Designing a nanobody against a DUF732 domain-containing protein

A phenylalanine on a strand marks this site on the DUF732 domain-containing protein of Lysobacter enzymogenes, offering a binder a flat, hydrophobic ring among polar and charged neighbours. Our binder is a 124-residue nanobody. All structures and changes in binding here come from computation, not measurement.

Target: MNARLRTSIPAFSVVALLASASTLAADSYTLTASHFDFTAQDAVARVSQELVEACERRGDAAGQVTVNQIARDPYVYFAEATIVCHRN

Starting nanobody: QVQLVESGGGSVQAGGSLRLSCAASGSLSGFSYLAWFRQAPGKGREGVAVIHGSPSYADAVKGRFTISQDNAKNTLYLQMNSLKPEDTAMYYCAALGLYYQGSNPYLSDESQYWGQGTQVTVSS

In silico complex, binder last:
């Protein structure tokens, strides 16, 4: 079962190991969506909820939501936002 | 240019149902969203339901009203159930919001088309 009794790592410089650890962001991606609602607050809330659910439907963790744009008219609001999804 | 004509309004007792229709003279697919608004006497116009893929509803009508569309018939619908006297208003159909030319959206007042309205009266 345990054919590998040692966990020796080839000699690497400490700088190389730190550089490898800093690439964990490659396990993340973004999704963008938009939504219309009757207030800016509701448009942002609904697009944010859809983005969180989209990460979770993929089996991934929902990260930061950033609102990119809110467009206004006298009656309806458009909100566009982006979420970071973290791969599991 | 698109013309919108509402129908299906009328008088009904509280607890009743009505289905509003909004027939469009042309395609509704060029608009970013479609909506129903209403205006009661002495009040401002308020949003009722909006659809762009997923529908959204004003809090006062959630669970009672359903917006839908039939693009083959160029028609927008509002199913209104469990009507209350507070729902009494002139109801307007609208094709609004961003208009796409290719992949580029436009946000313009000229991208707003409204019907003339249909009266809904709910008596207690």
């Amino acid at each position: 079962m345990n054919a590998r009794l040692r966990t020796s790592i080839p000699a690497f410089s400490v700088v190389a190991l730190l550089a490898s650890a800093s690439t964990l962001a490659a396990d993340s991606y973004t999704l963008t969506a938009s939504h219309f609602d009757f207030t800016a607050q509701d448009a942002v809330a609904r697009v944010s909820q859809e983005l969180v659910e989209a990460c979770e439907r993929r089996g991934d963790a929902a990260g930061q939501v950033t609102v990119n744009q809110i467009a206004r008219d006298p009656y309806v609001y458009f909100a566009e936002a982006t979420i970071v999804c973290h791969r599991n | 240019q698109v013309q919108l004509v509402e129908s299906g309004g009328g008088s009904v007792q509280a607890g009743g149902s009505l289905r509003l229709s909004c027939a469009a003279s042309g395609s509704l697919s060029g608009f970013s969203y479609l909506a129903w608004f209403r205006q009661a006497p002495g009040k401002g116009r308020e949003g009722v339901a909006v659809i762009h893929g997923s529908p959204s509803y004003a809090d006062a009508v959630k669970g009672r009203f359903t917006i839908s569309q039939d693009n083959a018939k160029n028609t927008l619908y509002l199913q209104m159930n469990s009507l209350k006297p507070e729902d009494t208003a002139m109801y307007y159909c609208a094709a609004l919001g961003l208009y796409y030319q290719g992949s580029n959206p436009y946000l313009s007042d000229e991208s707003q088309y409204w019907g003339q309205g249909t009266q809904v009266t709910v008596s207690s």

Numbering runs sequentially along each chain, without an antibody scheme. The phenylalanine is target F36, initially touched by binder S32, Y33, V50 and H52. Substitutions always belong to the binder, and each mutant is compared with the running best, at first the starting nanobody.

1. S54D+S56L+L98V. In CDR2, S54 hydrogen-bonds to target E50, and S56 to target H35 and D37; L98 in CDR3 has no lasting contact. The combination is predicted to weaken binding. No reliable pose emerges. Aspartate may be repelled by the glutamate, and leucine cannot make serine's side-chain hydrogen bonds.

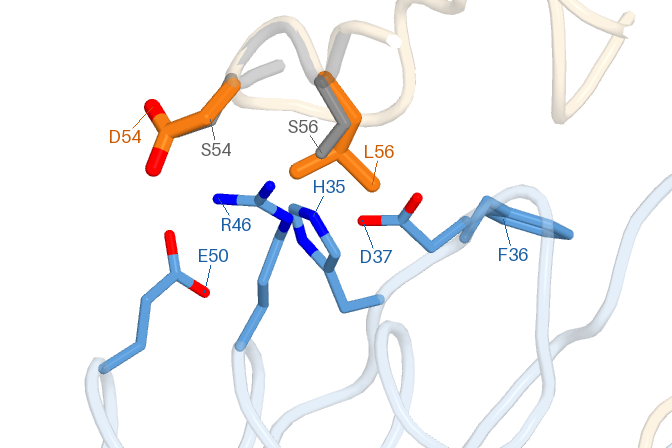
S56L and S54D near target H35, D37 and E50, with old side chains gray, new ones orange and target residues blue. Here and below, any dashes link polar atoms that lie close in one sampled model; the discussion ignores those that don't recur across predictions.

2. Y33H+S56F+L98A. Y33 in CDR1 lies against target F36 and V76 and hydrogen-bonds to D73. S56 bonds to target H35 and D37, while L98 has no regular partner. In the model, this looks like a worse binder than the running best. Its placement is uncertain. Histidine may fall short of tyrosine's reach, or phenylalanine may crowd position 56.

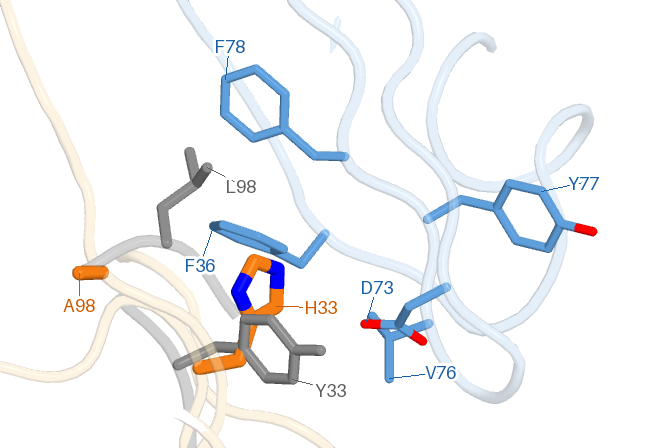
Y33H and L98A, shown with target F36, D73 and V76.

3. V50P. This CDR2 valine rests against target F36 and F38. The substitution is expected to leave the binder less able to bind the target. The complex cannot be placed with confidence. Proline lacks a backbone NH and restricts the chain, so it probably distorts the support for this hydrophobic contact.

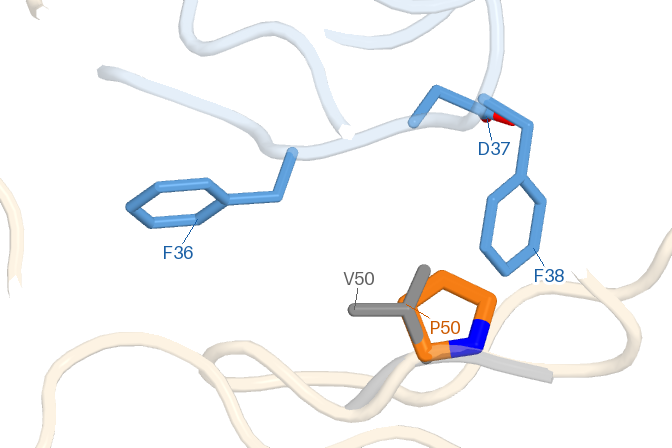
V50P beside target F36, D37 and F38.

4. S56G. The serine hydrogen-bonds to target H35 and D37. Introduced into this binder, S56G is a predicted improvement for binding, and becomes the running best. Glycine only grazes the target from H35 to F38, but the pose shifts. Binder S54 gains a hydrogen bond to target H35, framework K62 a salt bridge to target D42, and S103 a backbone hydrogen bond to target Q69. Removing a side chain seems to let the whole binder settle better.

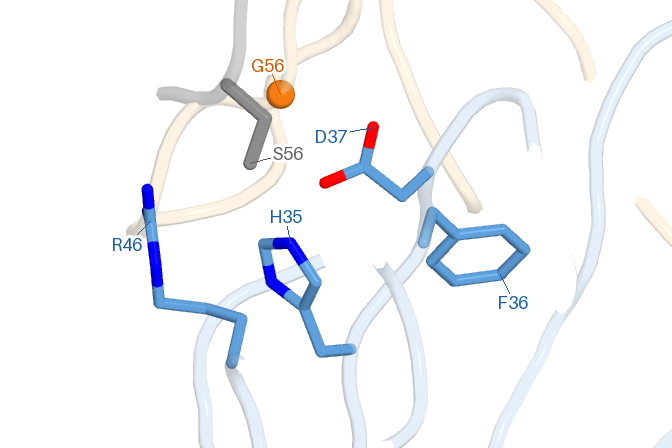
S56G beside target H35, F36 and D37.

5. S54P+S103N+L107F. S54 bonds to target H35 and E50. In CDR3, S103 has its backbone bond to target Q69, and L107 covers target D73, P74 and Y75. All told, the mutant is predicted to bind more weakly. In a shifted pose, P54 merely leans on target H35 and N103 disengages, while F107 touches target D73 and makes a backbone bond with R4. The hydrogen bonds lost at 54 and 103 may account for the decline.

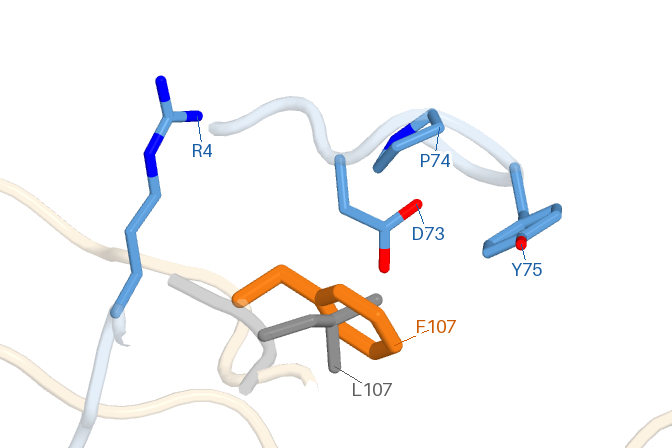
L107F with target R4, D73, P74 and Y75.

6. Y33R+P55V+G56R. Y33 contacts target F36, V76 and D73, the P55 backbone bonds to target R46, and G56 skims the F36 strand. Here, predicted binding gets much worse. No dependable pose is found. Losing the ring at 33 and filling the space at 56 are both plausible causes.

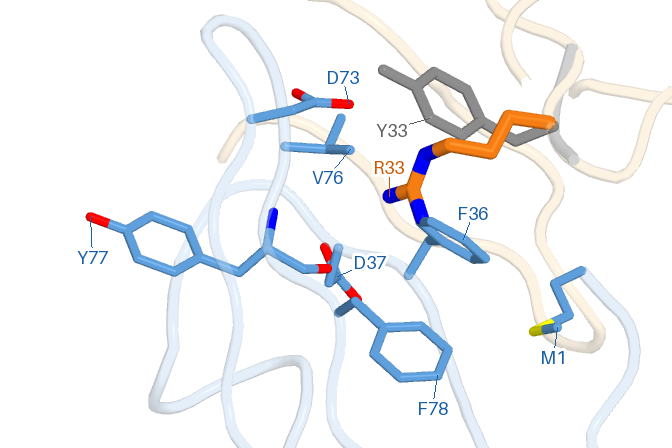
Y33R among target F36, D73 and V76.

7. S32R. This CDR1 serine just brushes target F36. S32R has essentially no effect on predicted binding and is not kept. Arginine lies against target F36 and the pose moves, bringing binder L96 and Q112 onto target Y75. Meanwhile binder L98, S103 and P105 lose target F36, Q69 and A71, respectively. Gains and losses apparently cancel.

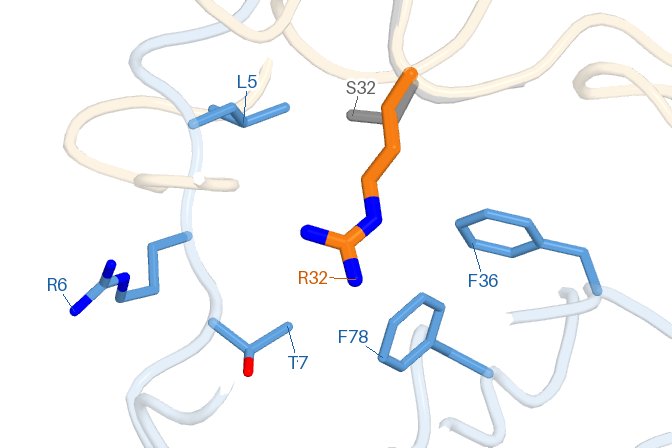
S32R with target R6, T7 and F36.

8. L98M+L107R+S111D. All lie in CDR3: L98 now touches target F36, L107 covers target D73 to Y75, and S111 has no stable contact. The model makes this look like a better binder than the running best, and all three substitutions are kept. With a shift in pose, M98 reaches target F36, D73 and F78. R107 touches target Y75 and forms a salt bridge with D73, while D111 remains unengaged. Methionine's flexible reach and the new charge pair could each contribute.

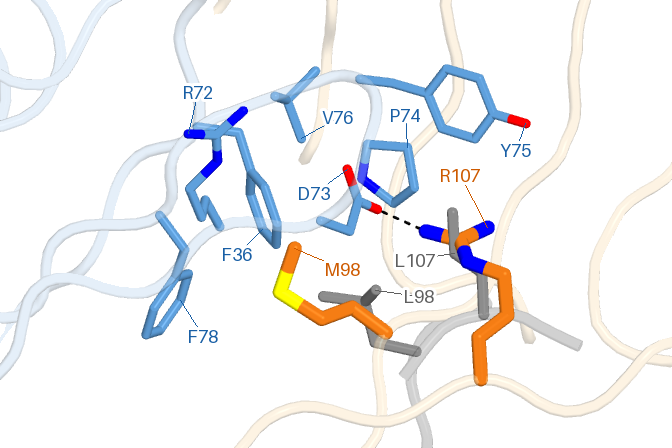
L98M and L107R near target F36, D73, Y75 and F78.

9. L96Q. This CDR3 leucine lightly touches target Y75. The substitution is expected to leave the binder less able to bind. Q96 grazes target D73 and the pose shifts. Framework F37 gains target F38, but binder M98 loses target F36 and D73, and R107 loses target Y75. The cost seems indirect, arising from how the neighbouring CDR3 residues sit.

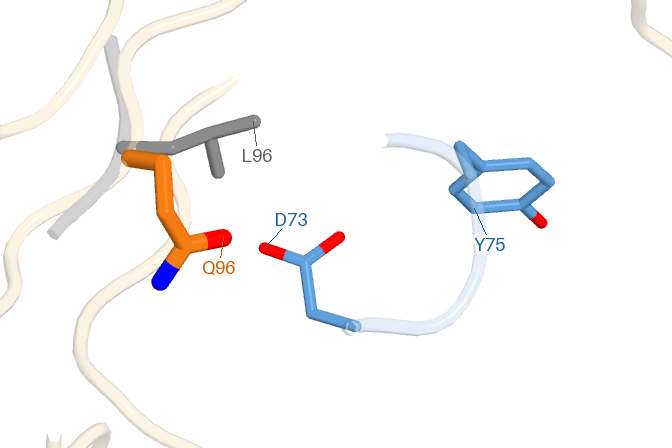
L96Q near target D73 and Y75.

10. Y33F+L96T+Y100N. Y33 lies against target F36 and V76 and bonds to D73. L96 brushes target Y75, and Y100 in CDR3 brushes target Q69. Together, these substitutions are a large predicted setback for binding. No trustworthy pose results. Phenylalanine keeps the ring but lacks the hydroxyl, suggesting that the bond to target D73 matters, though either accompanying change could be responsible.

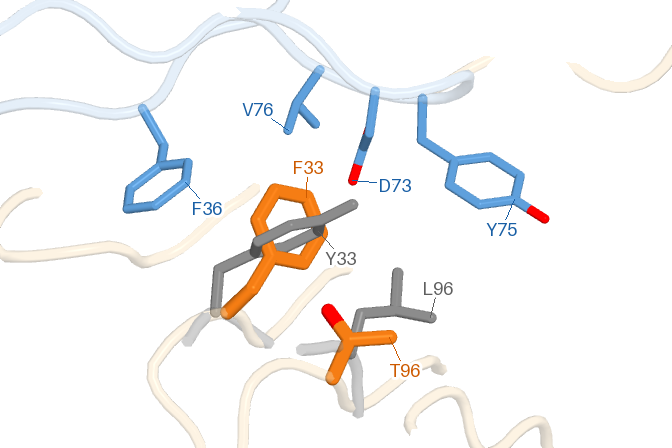
Y33F and L96T with target F36, D73, Y75 and V76.

11. V50Q+Y57K+Y100R. V50 nestles against target F36, D37, F38 and V76. Y57 in CDR2 skims target D37, F38 and D42, and Y100 skims target Q69. Overall, the mutant is computed to bind far more weakly. It docks differently: Q50 bonds to target D37 and touches F38 but leaves F36, and neither new positive residue finds a steady partner. A polar amide probably suits this aromatic patch less well than valine.

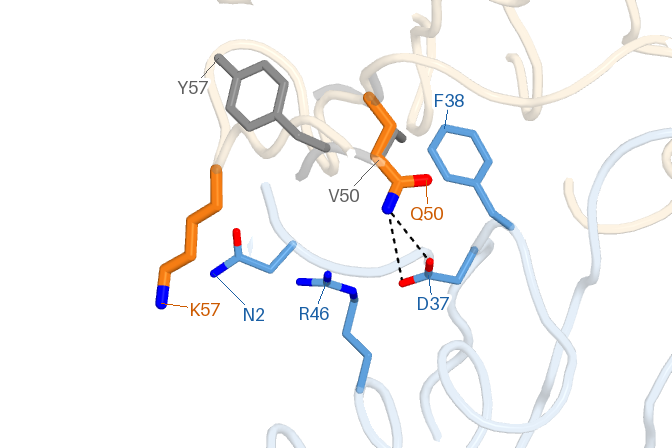
V50Q and Y57K near target D37, F38 and R46.

12. Y57M+S103I+P105F. Y57 grazes target D37, F38 and D42, the S103 backbone bonds to target Q69, and P105 in CDR3 sits on target A71. With these changes, modelled binding gets much worse. M57 still makes light contact, I103 keeps the backbone bond, and F105 spreads over target Q69, A71 and F78. Elsewhere, binder V50 loses target D37, and Q112 loses a hydrogen bond to target Y75. These contacts do not readily explain so large a drop.

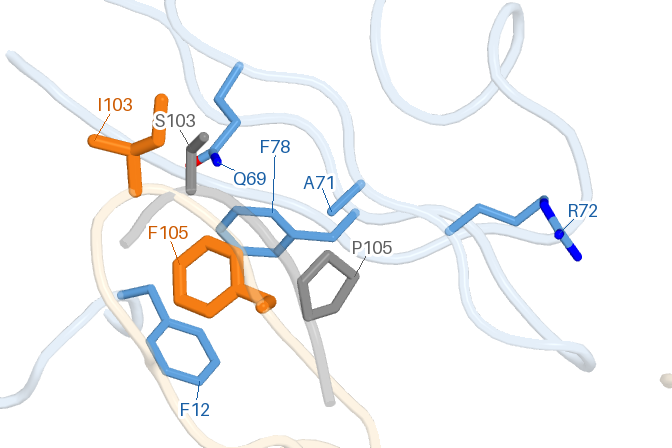
P105F and S103I with target Q69, A71 and F78.

13. L96Q+P105W+R107F. L96 brushes target Y75, P105 sits on target A71, and R107 touches target Y75 and pairs with D73. The combination is predicted to improve binding and becomes the running best. The pose shifts, with Q96 only grazing target D73. W105 lies against target T7, I9 and F78, bonding to E80 and, through its backbone, to Q69. F107 covers target F36, A71 to D73, and F78. Binder F31, M98 and Y100 also engage the target's N-terminal loop, though V50 and M98 give up some other contacts. Broad aromatic packing may outweigh the lost salt bridge. L96Q, unfavorable alone, is carried along without evidence that it helps.

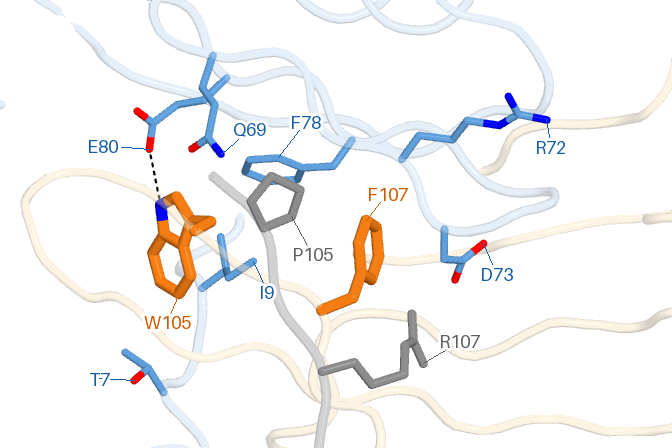
R107F and P105W among target T7, I9, D73, F78 and E80.

14. S32L+A58I+W105V. S32 lightly touches target T7, I9 and F36, and A58 in CDR2 brushes target F38. W105 spans target T7, I9, Q69, F78 and E80. By prediction, this looks like a worse binder than the running best. L32 meets target F36 and I58 meets target F38. In the shifted pose, V105 touches target I9, A11 and V14 but abandons F78 and E80, and binder F31 and M98 lose contacts. Valine seems too small to join the target's loop and strands as tryptophan does.

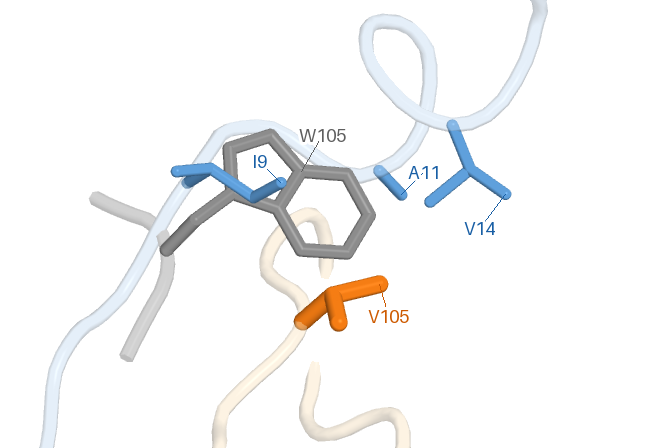
W105V beside target I9, A11 and V14.

15. W105P. This restores the original proline in place of the tryptophan that links target T7 and I9 with Q69, F78 and E80. The reversion is expected to leave the binder far less able to bind. Proline touches target S34, F78 and E80, but the loop contacts and both hydrogen bonds vanish. Binder M98, Y100 and N104 lose contacts too. This single change isolates the value of W105, whose large ring and NH donor probably anchor the surrounding CDR3.

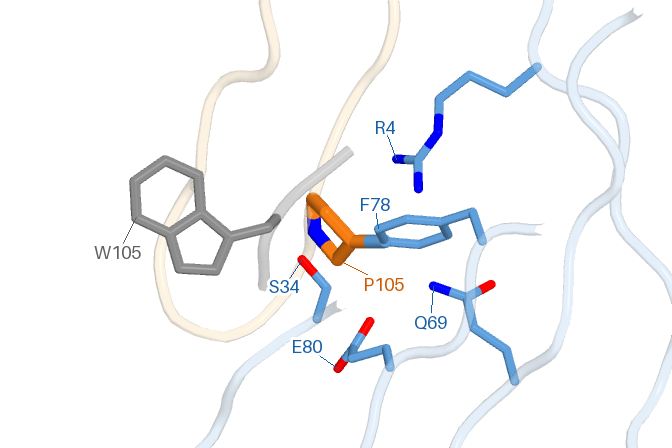
W105P with target S34, Q69, F78 and E80.

16. G53S+N104R+Q112K. N104 in CDR3 rests against target Q69, while G53 in CDR2 and Q112 in CDR3 have no lasting contacts. The set is a roughly neutral change for predicted binding and is not kept. S53 stays free, R104 keeps target Q69, and K112 forms a salt bridge with target D73. Such a pair may gain little if water already solvates both charges well.

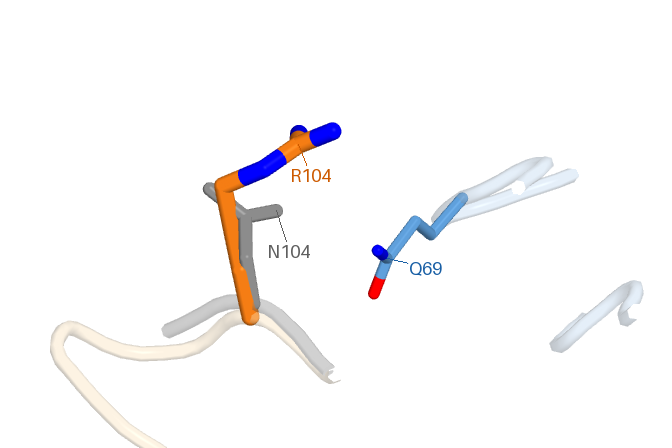
N104R beside target Q69.

17. S54Q+G56N+D111F. S54 bonds to target H35 and E50, G56 skims the F36 strand, and D111 now forms a salt bridge with target R6. Taken together, the changes are predicted to make binding far weaker. The model cannot settle on a pose. Larger side chains may crowd CDR2, and phenylalanine cannot replace the charge pair.

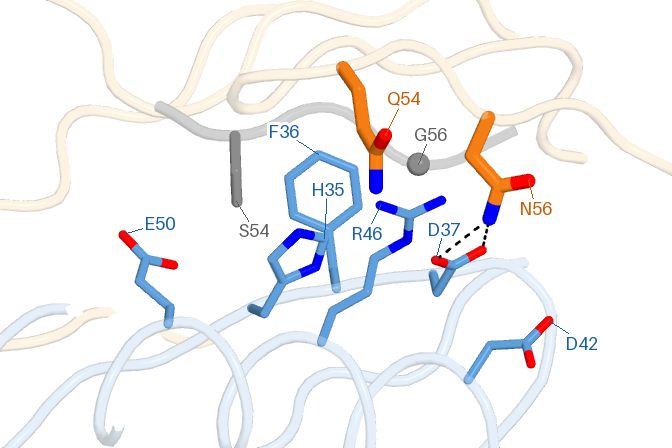
G56N and S54Q near target H35, D37 and E50.

18. V50A+Y57S+D111I. V50 contacts target F36 and F38, Y57 grazes target D37 and F38, and D111 pairs with target R6. For this mutant, computed binding gets much worse. The docking is again unresolved. Smaller residues at 50 and 57 may leave the aromatic patch poorly covered, and the salt bridge is removed as well.

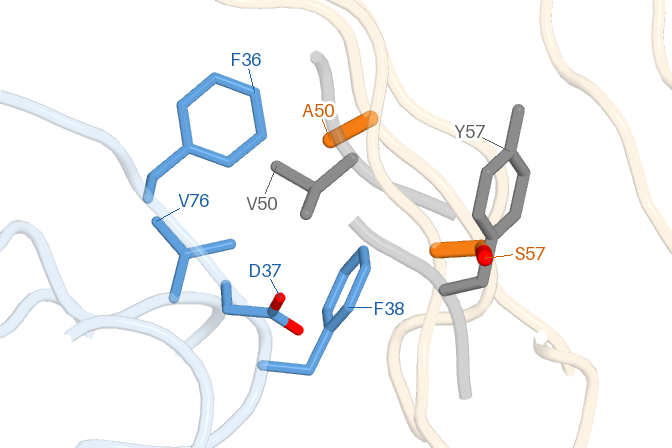
V50A and Y57S with target F36, D37 and F38.

19. F31Q+H52F+P55T. F31 in CDR1 lies against target R6. In CDR2, H52 touches target I9 and F36 and bonds to the I9 backbone, while P55 brushes target H35 and R46. The combination is predicted to weaken binding. As the pose shifts, Q31 disengages, F52 keeps only target F36, and T55 makes a backbone bond to target R46. Binder S54 loses its bond to target E50, and M98 and Y100 lose theirs to target T7. A loosened hold on the target's N-terminal loop is a likely cause.

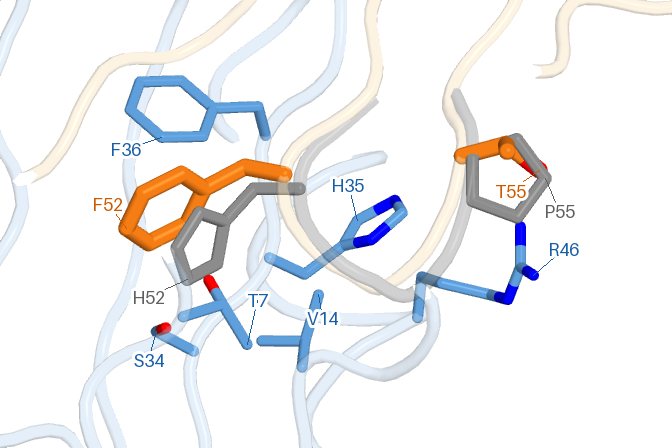
H52F and P55T near target T7, H35, F36 and R46.

The best design overall is mutant 13, which carries S56G+L96Q+L98M+P105W+L107F+S111D relative to the start. It is predicted to bind far better than the starting nanobody, with a confidently modelled interface.

Final nanobody: QVQLVESGGGSVQAGGSLRLSCAASGSLSGFSYLAWFRQAPGKGREGVAVIHGSPGYADAVKGRFTISQDNAKNTLYLQMNSLKPEDTAMYYCAAQGMYYQGSNWYFSDEDQYWGQGTQVTVSS

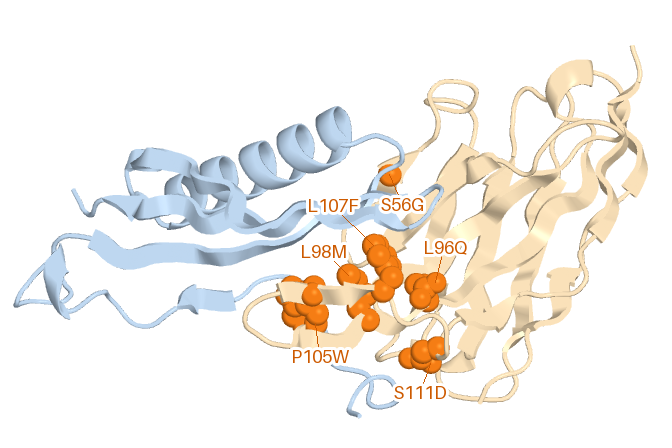
The final complex, with the target pale blue, the binder pale orange and side chains that differ from the start as orange spheres.

The predictions favor hydrophobic cover for target F36 and its neighbours F38, V76 and F78, supplied by binder Y33, V50, H52, M98 and F107. They favor tryptophan at 105, joining the target's N-terminal loop to F78 and E80, and glycine at 56. Single substitutions support W105, G56 and, against proline, V50; the case for the others rests on contacts and combined changes.

Around this core, the models favor hydrogen bonds from binder Y33 to target D73, S54 to target H35 and E50, H52 to the target I9 backbone, and the M98 and Y100 backbones to target T7. Binder K62 and D111 supply opposite charges for target D42 and R6, although binder D59 remains close to the like-charged D42.

The predictions argue against bulk at 56, shrinking W105, and replacing Y33, V50 or S54 with the residues tried. They also give no reason to add a contact for its own sake, since a new ring or salt bridge can come with no gain in predicted binding.